The starting design was a 64-residue helical minibinder against an HTH marR-type domain-containing protein from Actinomycetes, and it lay with its first two helices across a mostly helical surface of the target. All structures and binding outcomes described here were computed, and none was measured.

Target sequence: MASKKMGVSTTGDWDTWLRFFATGLAASARDTEARLLELLAVQTRSKERIRQARLRADNAMRLVDFALDRPIFTVRQVERALEVTCPRANSLVRQLVDLGILRQFDEGSCSREFAAPDVVAVLLRP

Starting binder sequence: RRREVSLLAWRALIRALQRSARNGRDDERVTRALRLFVFFQFAARNGGDDVDDEIEAAAREIEQ

The two are predicted to dock like this:
Amino acid sequence: MASKKMGVSTTGDWDTWLRFFATGLAASARDTEARLLELLAVQTRSKERIRQARLRADNAMRLVDFALDRPIFTVRQVERALEVTCPRANSLVRQLVDLGILRQFDEGSCSREFAAPDVVAVLLRP
Amino acid sequence: RRREVSLLAWRALIRALQRSARNGRDDERVTRALRLFVFFQFAARNGGDDVDDEIEAAAREIEQ
Repeated sequence: MASKKMGVSTTGDWDTWLRFFATGLAASARDTEARLLELLAVQTRSKERIRQARLRADNAMRLVDFALDRPIFTVRQVERALEVTCPRANSLVRQLVDLGILRQFDEGSCSREFAAPDVVAVLLRP
Repeated sequence: RRREVSLLAWRALIRALQRSARNGRDDERVTRALRLFVFFQFAARNGGDDVDDEIEAAAREIEQ
């Protein structure tokens, strides 16, 4: 099984394929680790802003956590997830927009959407 | 299409992590979702959109 003799070493042989696959997979794993650490920093920073603003913290903190796995959402989705009324969901979203945690997303939809731009950036970073 | 698959894989991972943290113990869904998200990133970097349907199905299964 001696496959060490190679005329042109740049062909798609086993050593080249294994190196390509292993290198690519390792890079993807490191990138995933980095994204998770960035997400933790976003969560921590967002919750600290809520504390410093002296908001009623329980629902505002829950909205931050909701946005981690659903960083683009509607007020109706907040109503359902947090089990709050429409006026209360609107108030919570506006409070977090004022803190810079959320942003109203004005493009192209019949229903208004909001985003957590720092979470979106973590997910979609190249 | 790729964005939607990204969001599903992300959501499966973050929800599995949140569940593990609430329970105070390891959750095998975390390992499955992590492998899935890492593989999705690898496939996306190499232009492999022919596996997007399989990734979507796996993400939905993990959340069950």

On binder helix 1, Leu7, Trp10 and Ile14 covered a nonpolar patch formed by the target's Leu39, Leu68 and Leu123. The binder's Arg11 and Arg15 lay against target Asp69, with Arg15 forming a salt bridge, and both were near the like charge of target Arg70. On binder helix 2, Phe37, Val38 and Phe42 followed the target helix from Arg35 back to Phe21, while the binder's Gln41 and Arg45 added hydrogen bonds. Each mutant was compared with its parent, the best design up to that point.

Mutation of serine 6 to leucine, in helix 1, was predicted to improve binding. The serine had only grazed target Leu123, whereas leucine rested against it, plausibly extending the nonpolar contact. On helix 2, Phe42 also reached target Phe20, and Arg45 gained a salt bridge to target Asp31. This mutant became the parent.

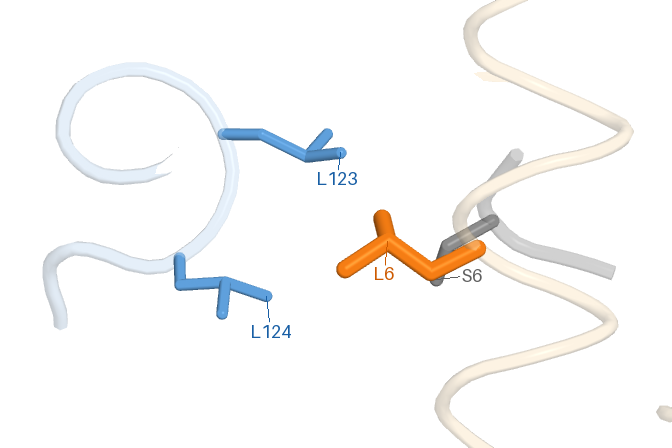
Serine 6 to leucine beside target Leu123 and Leu124, with the old side chain in gray, the new one in orange and target residues in blue. Only one of the repeated predictions is pictured each time, with dashes for its possible hydrogen bonds; some don't hold up in repeat predictions, and the text doesn't count them.

Changing glycine 48 to isoleucine, in the loop after helix 2, was predicted to stabilize the complex greatly. Neither residue made lasting contact with the target, so the contacts did not explain the gain. Replacing a flexible glycine may have restricted the loop's shape. Ile48 was carried forward.

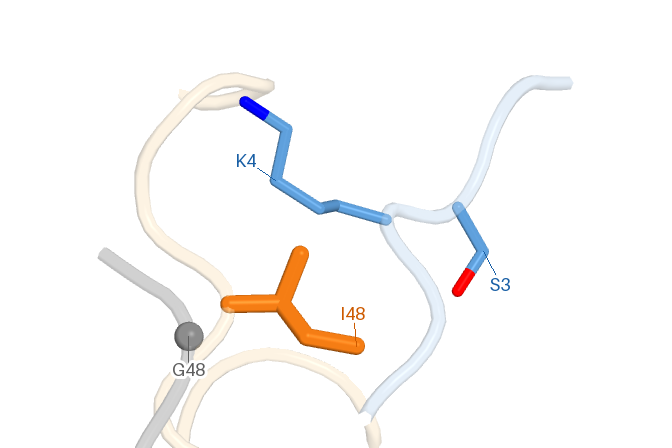
Glycine 48 to isoleucine, with target Ser3 and Lys4.

The double mutant of arginine 11 to tyrosine and valine 38 to isoleucine scored far below the parent. Tyr11 stayed against target Asp69 and reached Pro71, trading a positive charge near Asp69 and Arg70 for a bulky ring. Ile38 kept valine's contacts and added a backbone hydrogen bond to target Ser28. Elsewhere, the binder's Trp10 gained target Arg35 and Leu36 but lost its hydrogen bond to the Leu68 backbone, and Arg45 lost one to target Ser28, suggesting a shifted pose. The pair was dropped.

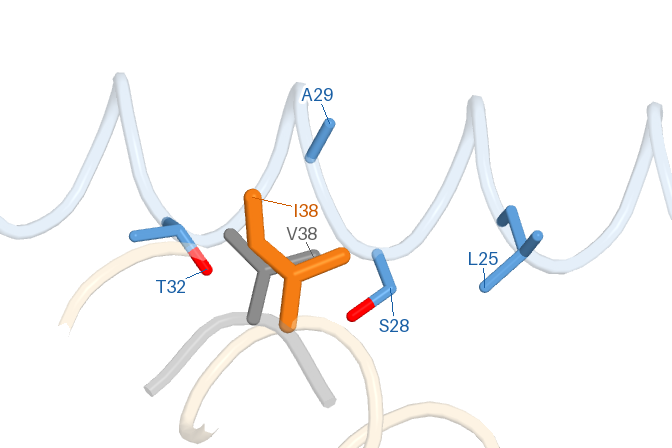
Valine 38 to isoleucine in the double mutant, with target Leu25, Ser28, Ala29 and Thr32.

Phenylalanine 39 to arginine together with glutamate 54 to valine was predicted to be very harmful. Neither original residue, in helices 2 and 3 respectively, had a steady partner on the target, yet the mutant could not be placed reliably. Disturbance of the binder's own fold was one possible cause, though the two mutations could not be separated.

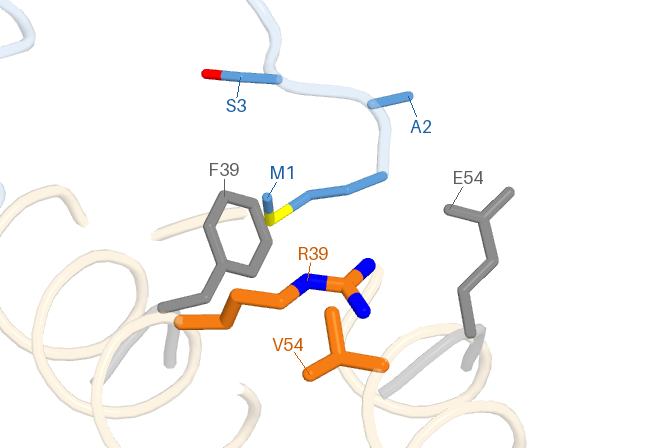
Phenylalanine 39 to arginine and glutamate 54 to valine, overlaid on the parent's pose, with target Met1, Ala2 and Ser3.

Valine 38 to isoleucine, made alone, was predicted to be harmless but brought no gain, and valine was retained. Both β-branched side chains sat against target Ser28, Ala29 and Thr32, so the site apparently had room for an extra carbon. This pointed to Tyr11, alone or in combination with Ile38, as the source of the earlier double mutant's loss.

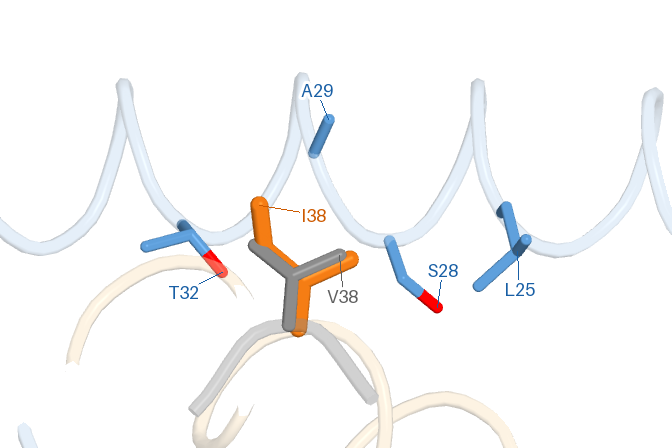
Valine 38 to isoleucine alone, with target Leu25, Ser28, Ala29 and Thr32.

Combining phenylalanine 39 to tryptophan with phenylalanine 42 to leucine was predicted to impair binding severely. The ring of Phe42 had spanned target Phe20, Phe21, Gly24 and Leu25, and its backbone had hydrogen-bonded to Ser28. Leu42 touched only Gly24. Trp39 reached target Phe21, but the binder's Arg11, Val38 and Arg45 each lost a contact. Poorer coverage by leucine was a plausible cause, although Trp39 may have contributed.

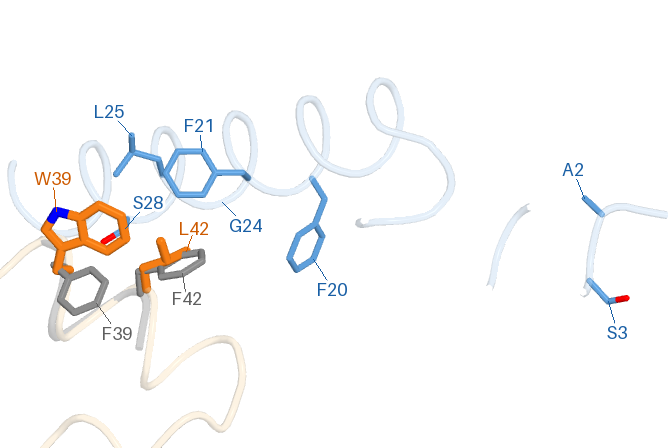
Phenylalanine 39 to tryptophan and phenylalanine 42 to leucine, with target residues including Phe20, Phe21, Gly24 and Leu25.

A mutant carrying tryptophan 10 to tyrosine and glutamate 54 to serine scored well below the parent. Tyrosine kept the hydrogen bond to the target's Leu68 backbone and most of tryptophan's neighbors, exchanging Val122 for Leu68 and Pro71. However, the binder's Leu7 came away from target Leu123, and Ile14 from target Leu39. The smaller ring may have seated helix 1 differently. Position 54 remained off the interface, but an effect there could not be excluded.

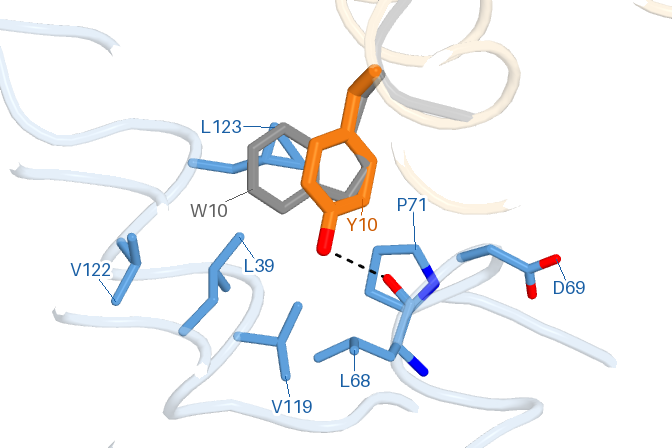
Tryptophan 10 to tyrosine, with target residues including Leu39, Leu68, Pro71, Val122 and Leu123.

Leucine 34 to proline was predicted to destabilize the complex sharply. The leucine had only brushed target Thr32, yet no dependable binding arrangement was found for the mutant. Proline lacks the amide hydrogen needed for helical hydrogen bonding, and it probably distorted helix 2 just ahead of its target-facing residues.

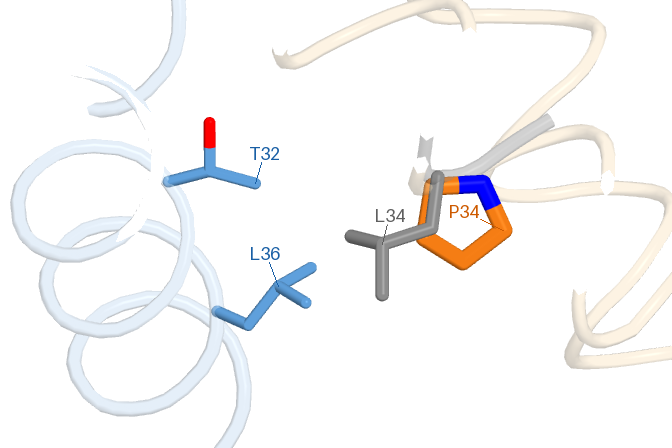
Leucine 34 to proline, with target Thr32 and Leu36.

Arginine 15 to methionine, paired with isoleucine 48 to methionine, was predicted to be harmful. Met15 still lay against target Asp69 but could not form arginine's salt bridge, while Met48, like isoleucine, stayed clear of the target. The cost could have come from placing a long nonpolar side chain against a carboxylate, from altering the loop, or from both.

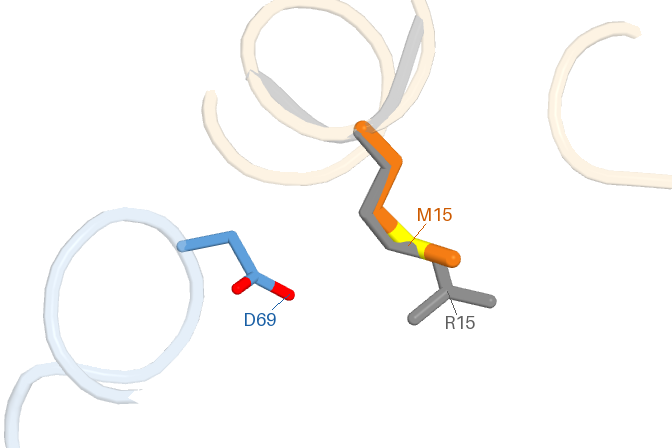
Arginine 15 to methionine, with target Asp69.

Asparagine 46 to isoleucine, at the end of helix 2, scored about level with the parent and was not kept. The asparagine had touched target Phe20, whereas isoleucine found no regular partner, and the binder's Phe42 lost Phe20 as well. That edge of the interface therefore seemed to contribute little.

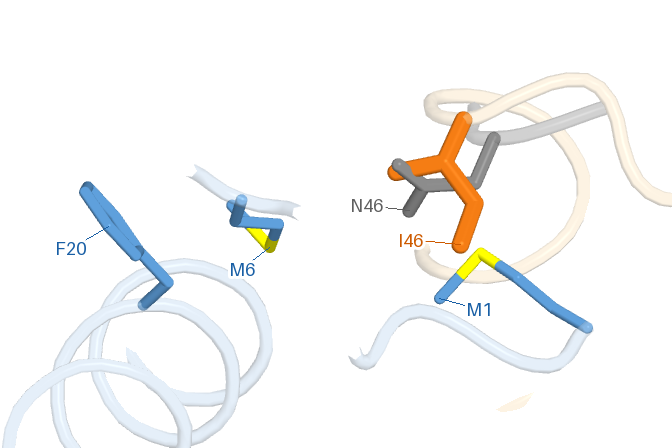
Asparagine 46 to isoleucine, with target Met1, Met6 and Phe20.

Arginine 15 to serine with threonine 31 to serine was predicted to be helpful. Ser15 gave up the salt bridge and only skimmed target Asp69, and position 31, in helix 2, was out of contact before and after. The salt bridge was evidently dispensable in this context. A small polar residue may have suited the charged surface around target Asp69 and Arg70, but neither mutation could be credited alone. Both passed into the new parent.

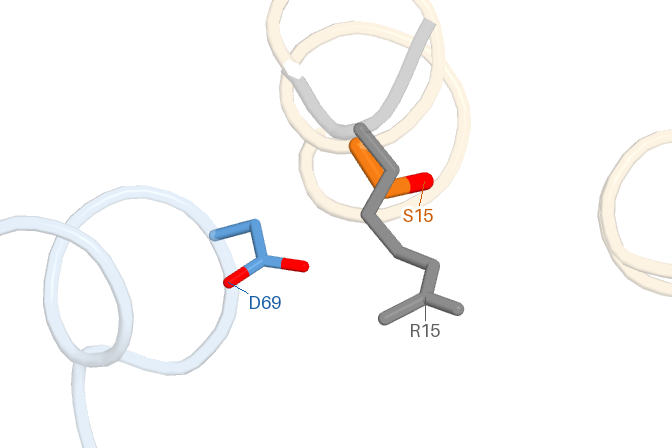
Arginine 15 to serine, with target Asp69.

With leucine 6 changed to methionine and valine 38 to threonine, the design scored below its parent. Met6 kept target Leu123 and added Leu124, and the binder's Phe37 gained target Arg35 and Leu123. Thr38 stayed against target Ser28 and Ala29 but replaced valine's nonpolar contact with Thr32 by a hydrogen bond. A hydroxyl must shed water to enter an interface, which may have outweighed that bond, though the more flexible methionine could also have been responsible.

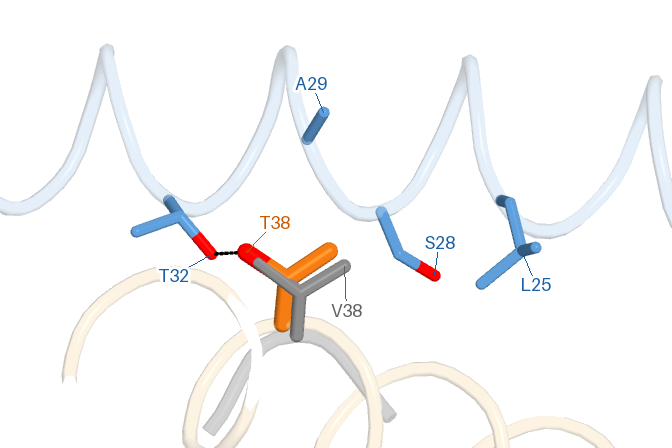
Valine 38 to threonine, with target Leu25, Ser28, Ala29 and Thr32.

Leucine 13 to valine plus phenylalanine 42 to methionine was predicted to impair binding greatly. Val13, in helix 1, lost leucine's light contact with target Thr32 and Leu36, and the binder's Leu17 also left Leu36. Met42 retained all of phenylalanine's partners except target Phe20. A flexible chain may have covered this surface less well than a flat ring, and valine favors helices less than leucine does, so either mutation could have mattered.

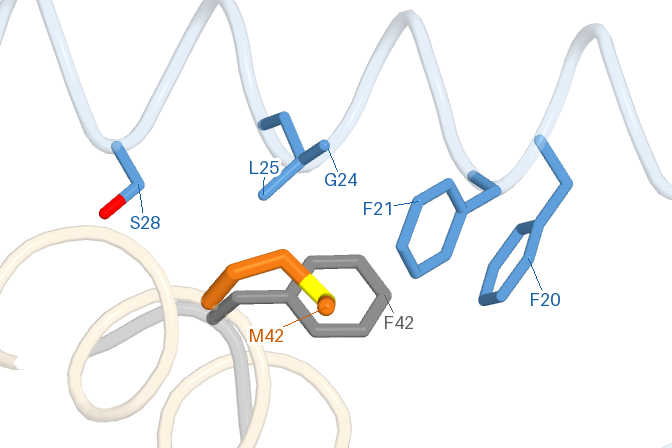
Phenylalanine 42 to methionine, with target Phe20, Phe21, Gly24, Leu25 and Ser28.

Arginine 25 to glycine was predicted to be neutral. This position lay in the loop between helices 1 and 2, where neither residue engaged the target, consistent with the lack of effect. Arginine was retained.

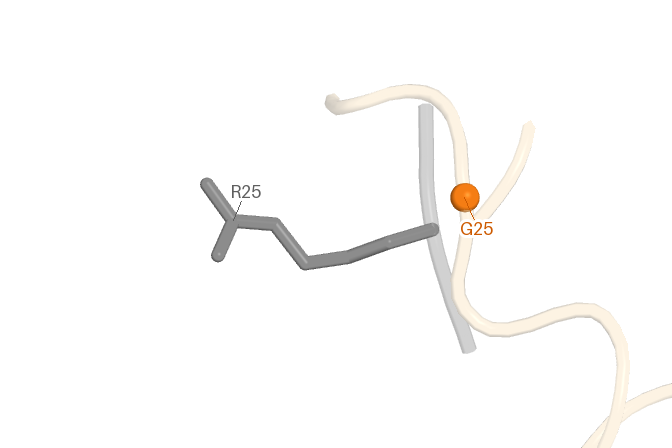
Arginine 25 to glycine, with no target residue near enough to be drawn.

Replacing isoleucine 14 with asparagine was predicted to destabilize the complex markedly. Isoleucine had rested against target Leu39, Leu68 and Asp69, whereas asparagine offered only a hydrogen bond to Asp69. Although Trp10 picked up target Leu36 and Leu68, the binder's Leu6 and Leu7 lost target Leu123, and Leu17 lost Leu36. Nonpolar bulk at position 14 thus appeared to hold much of helix 1 in place.

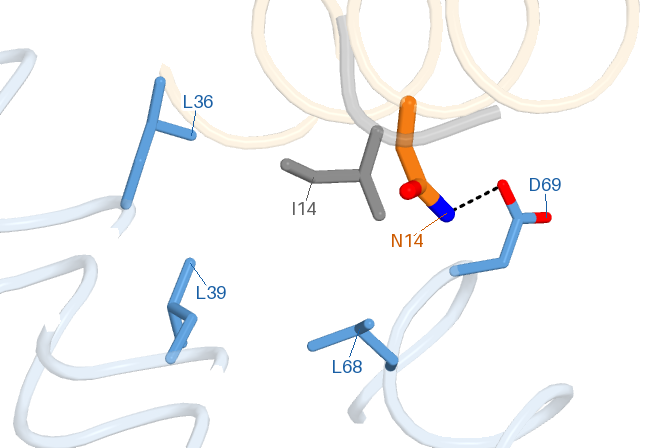
Isoleucine 14 to asparagine, with target Leu36, Leu39, Leu68 and Asp69.

The tryptophan 10 to alanine mutant scored far below the parent. The indole had bridged target Leu39, Asp69 and Leu123 and hydrogen-bonded to the Leu68 backbone. A methyl group could supply neither that reach nor that bond, and the binder's position on the target became uncertain, suggesting that Trp10 was an anchor.

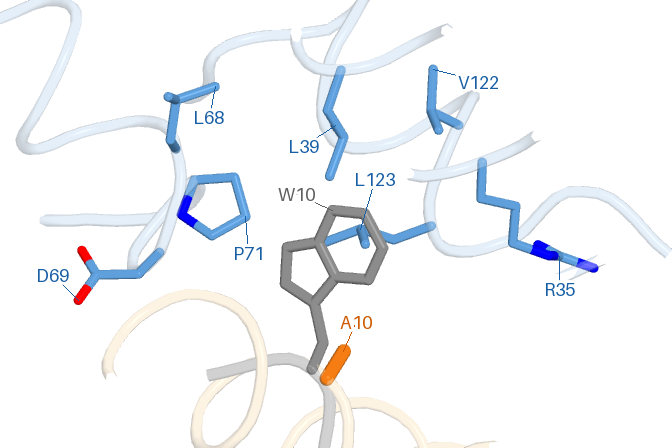
Tryptophan 10 to alanine, with target residues including Leu39, Leu68, Asp69 and Leu123.

Phenylalanine 42 to tryptophan was predicted to be strongly harmful. Tryptophan kept target Phe21, Gly24 and Leu25 and the backbone hydrogen bond to Ser28, while exchanging Phe20 for Trp17. These similar contacts did not account for so large a loss. Taken with the leucine and methionine mutants, the result suggested that the site favored the particular size and shape of a phenyl ring.

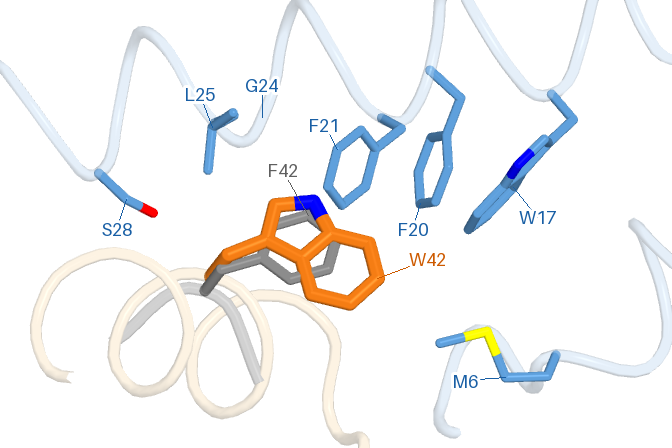
Phenylalanine 42 to tryptophan, with target residues including Trp17, Phe20, Phe21, Gly24 and Leu25.

Leucine 7 to methionine, in helix 1, was predicted to leave binding essentially unchanged. Leucine had sat against target Leu123, whereas methionine only brushed Leu123 and Ile72. The position seemed to tolerate a looser nonpolar contact, and leucine was kept.

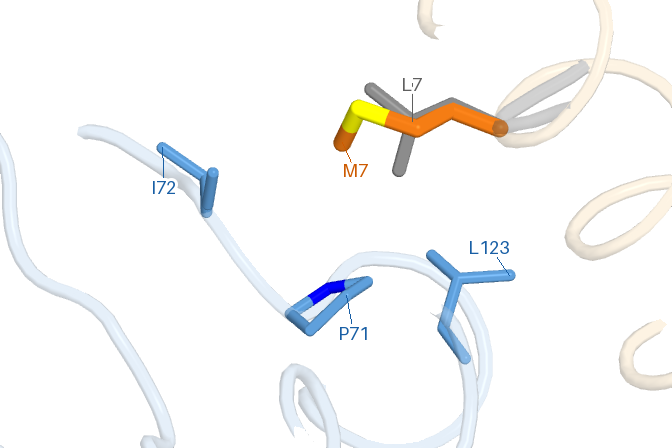
Leucine 7 to methionine, with target Pro71, Ile72 and Leu123.

The best design overall carried serine 6 to leucine, arginine 15 to serine, threonine 31 to serine and glycine 48 to isoleucine. It scored far above the starting design, and its interface was predicted with confidence.

Final binder sequence: RRREVLLLAWRALISALQRSARNGRDDERVSRALRLFVFFQFAARNGIDDVDDEIEAAAREIEQ

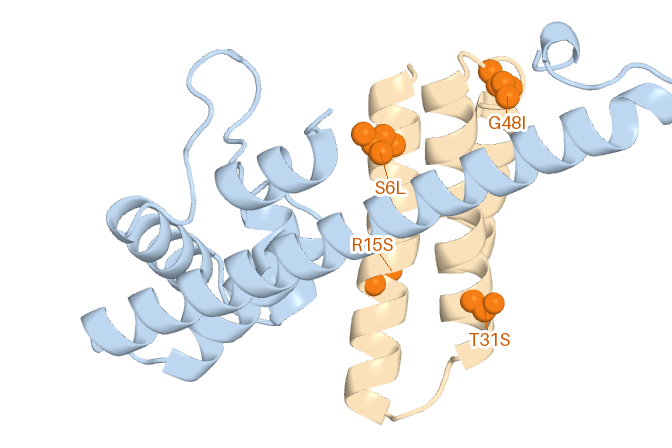
The final complex, with the target in pale blue, the binder in pale orange and the side chains that differ from the start as orange spheres.

Overall, the predictions favored a binder that covered two largely nonpolar areas of this target. On helix 1, they favored tryptophan at position 10, with its hydrogen bond to the target's Leu68 backbone, and isoleucine at 14 against target Leu39 and Leu68. Leucine at 6 and leucine or methionine at 7 suited target Leu123. On helix 2, they favored phenylalanine at 42 over target Phe21, Gly24 and Leu25, and valine or isoleucine at 38 against target Ser28, Ala29 and Thr32. Around these areas, the best design kept Arg11 beside target Asp69 and both Gln41 and Arg45 bonded to target Asp31, but needed no salt bridge from position 15. Isoleucine was favored over glycine at loop position 48 despite lying off the interface.

The predictions argued against alanine at 10, asparagine at 14, tryptophan at 42 and proline within helix 2. Less certainly, because they came with other mutations, they disfavored tyrosine at 10 or 11, threonine at 38, leucine or methionine at 42, and replacement of Phe39. Mutants that traded a nonpolar contact for a hydrogen bond, at position 14 or 38, were predicted to bind less well.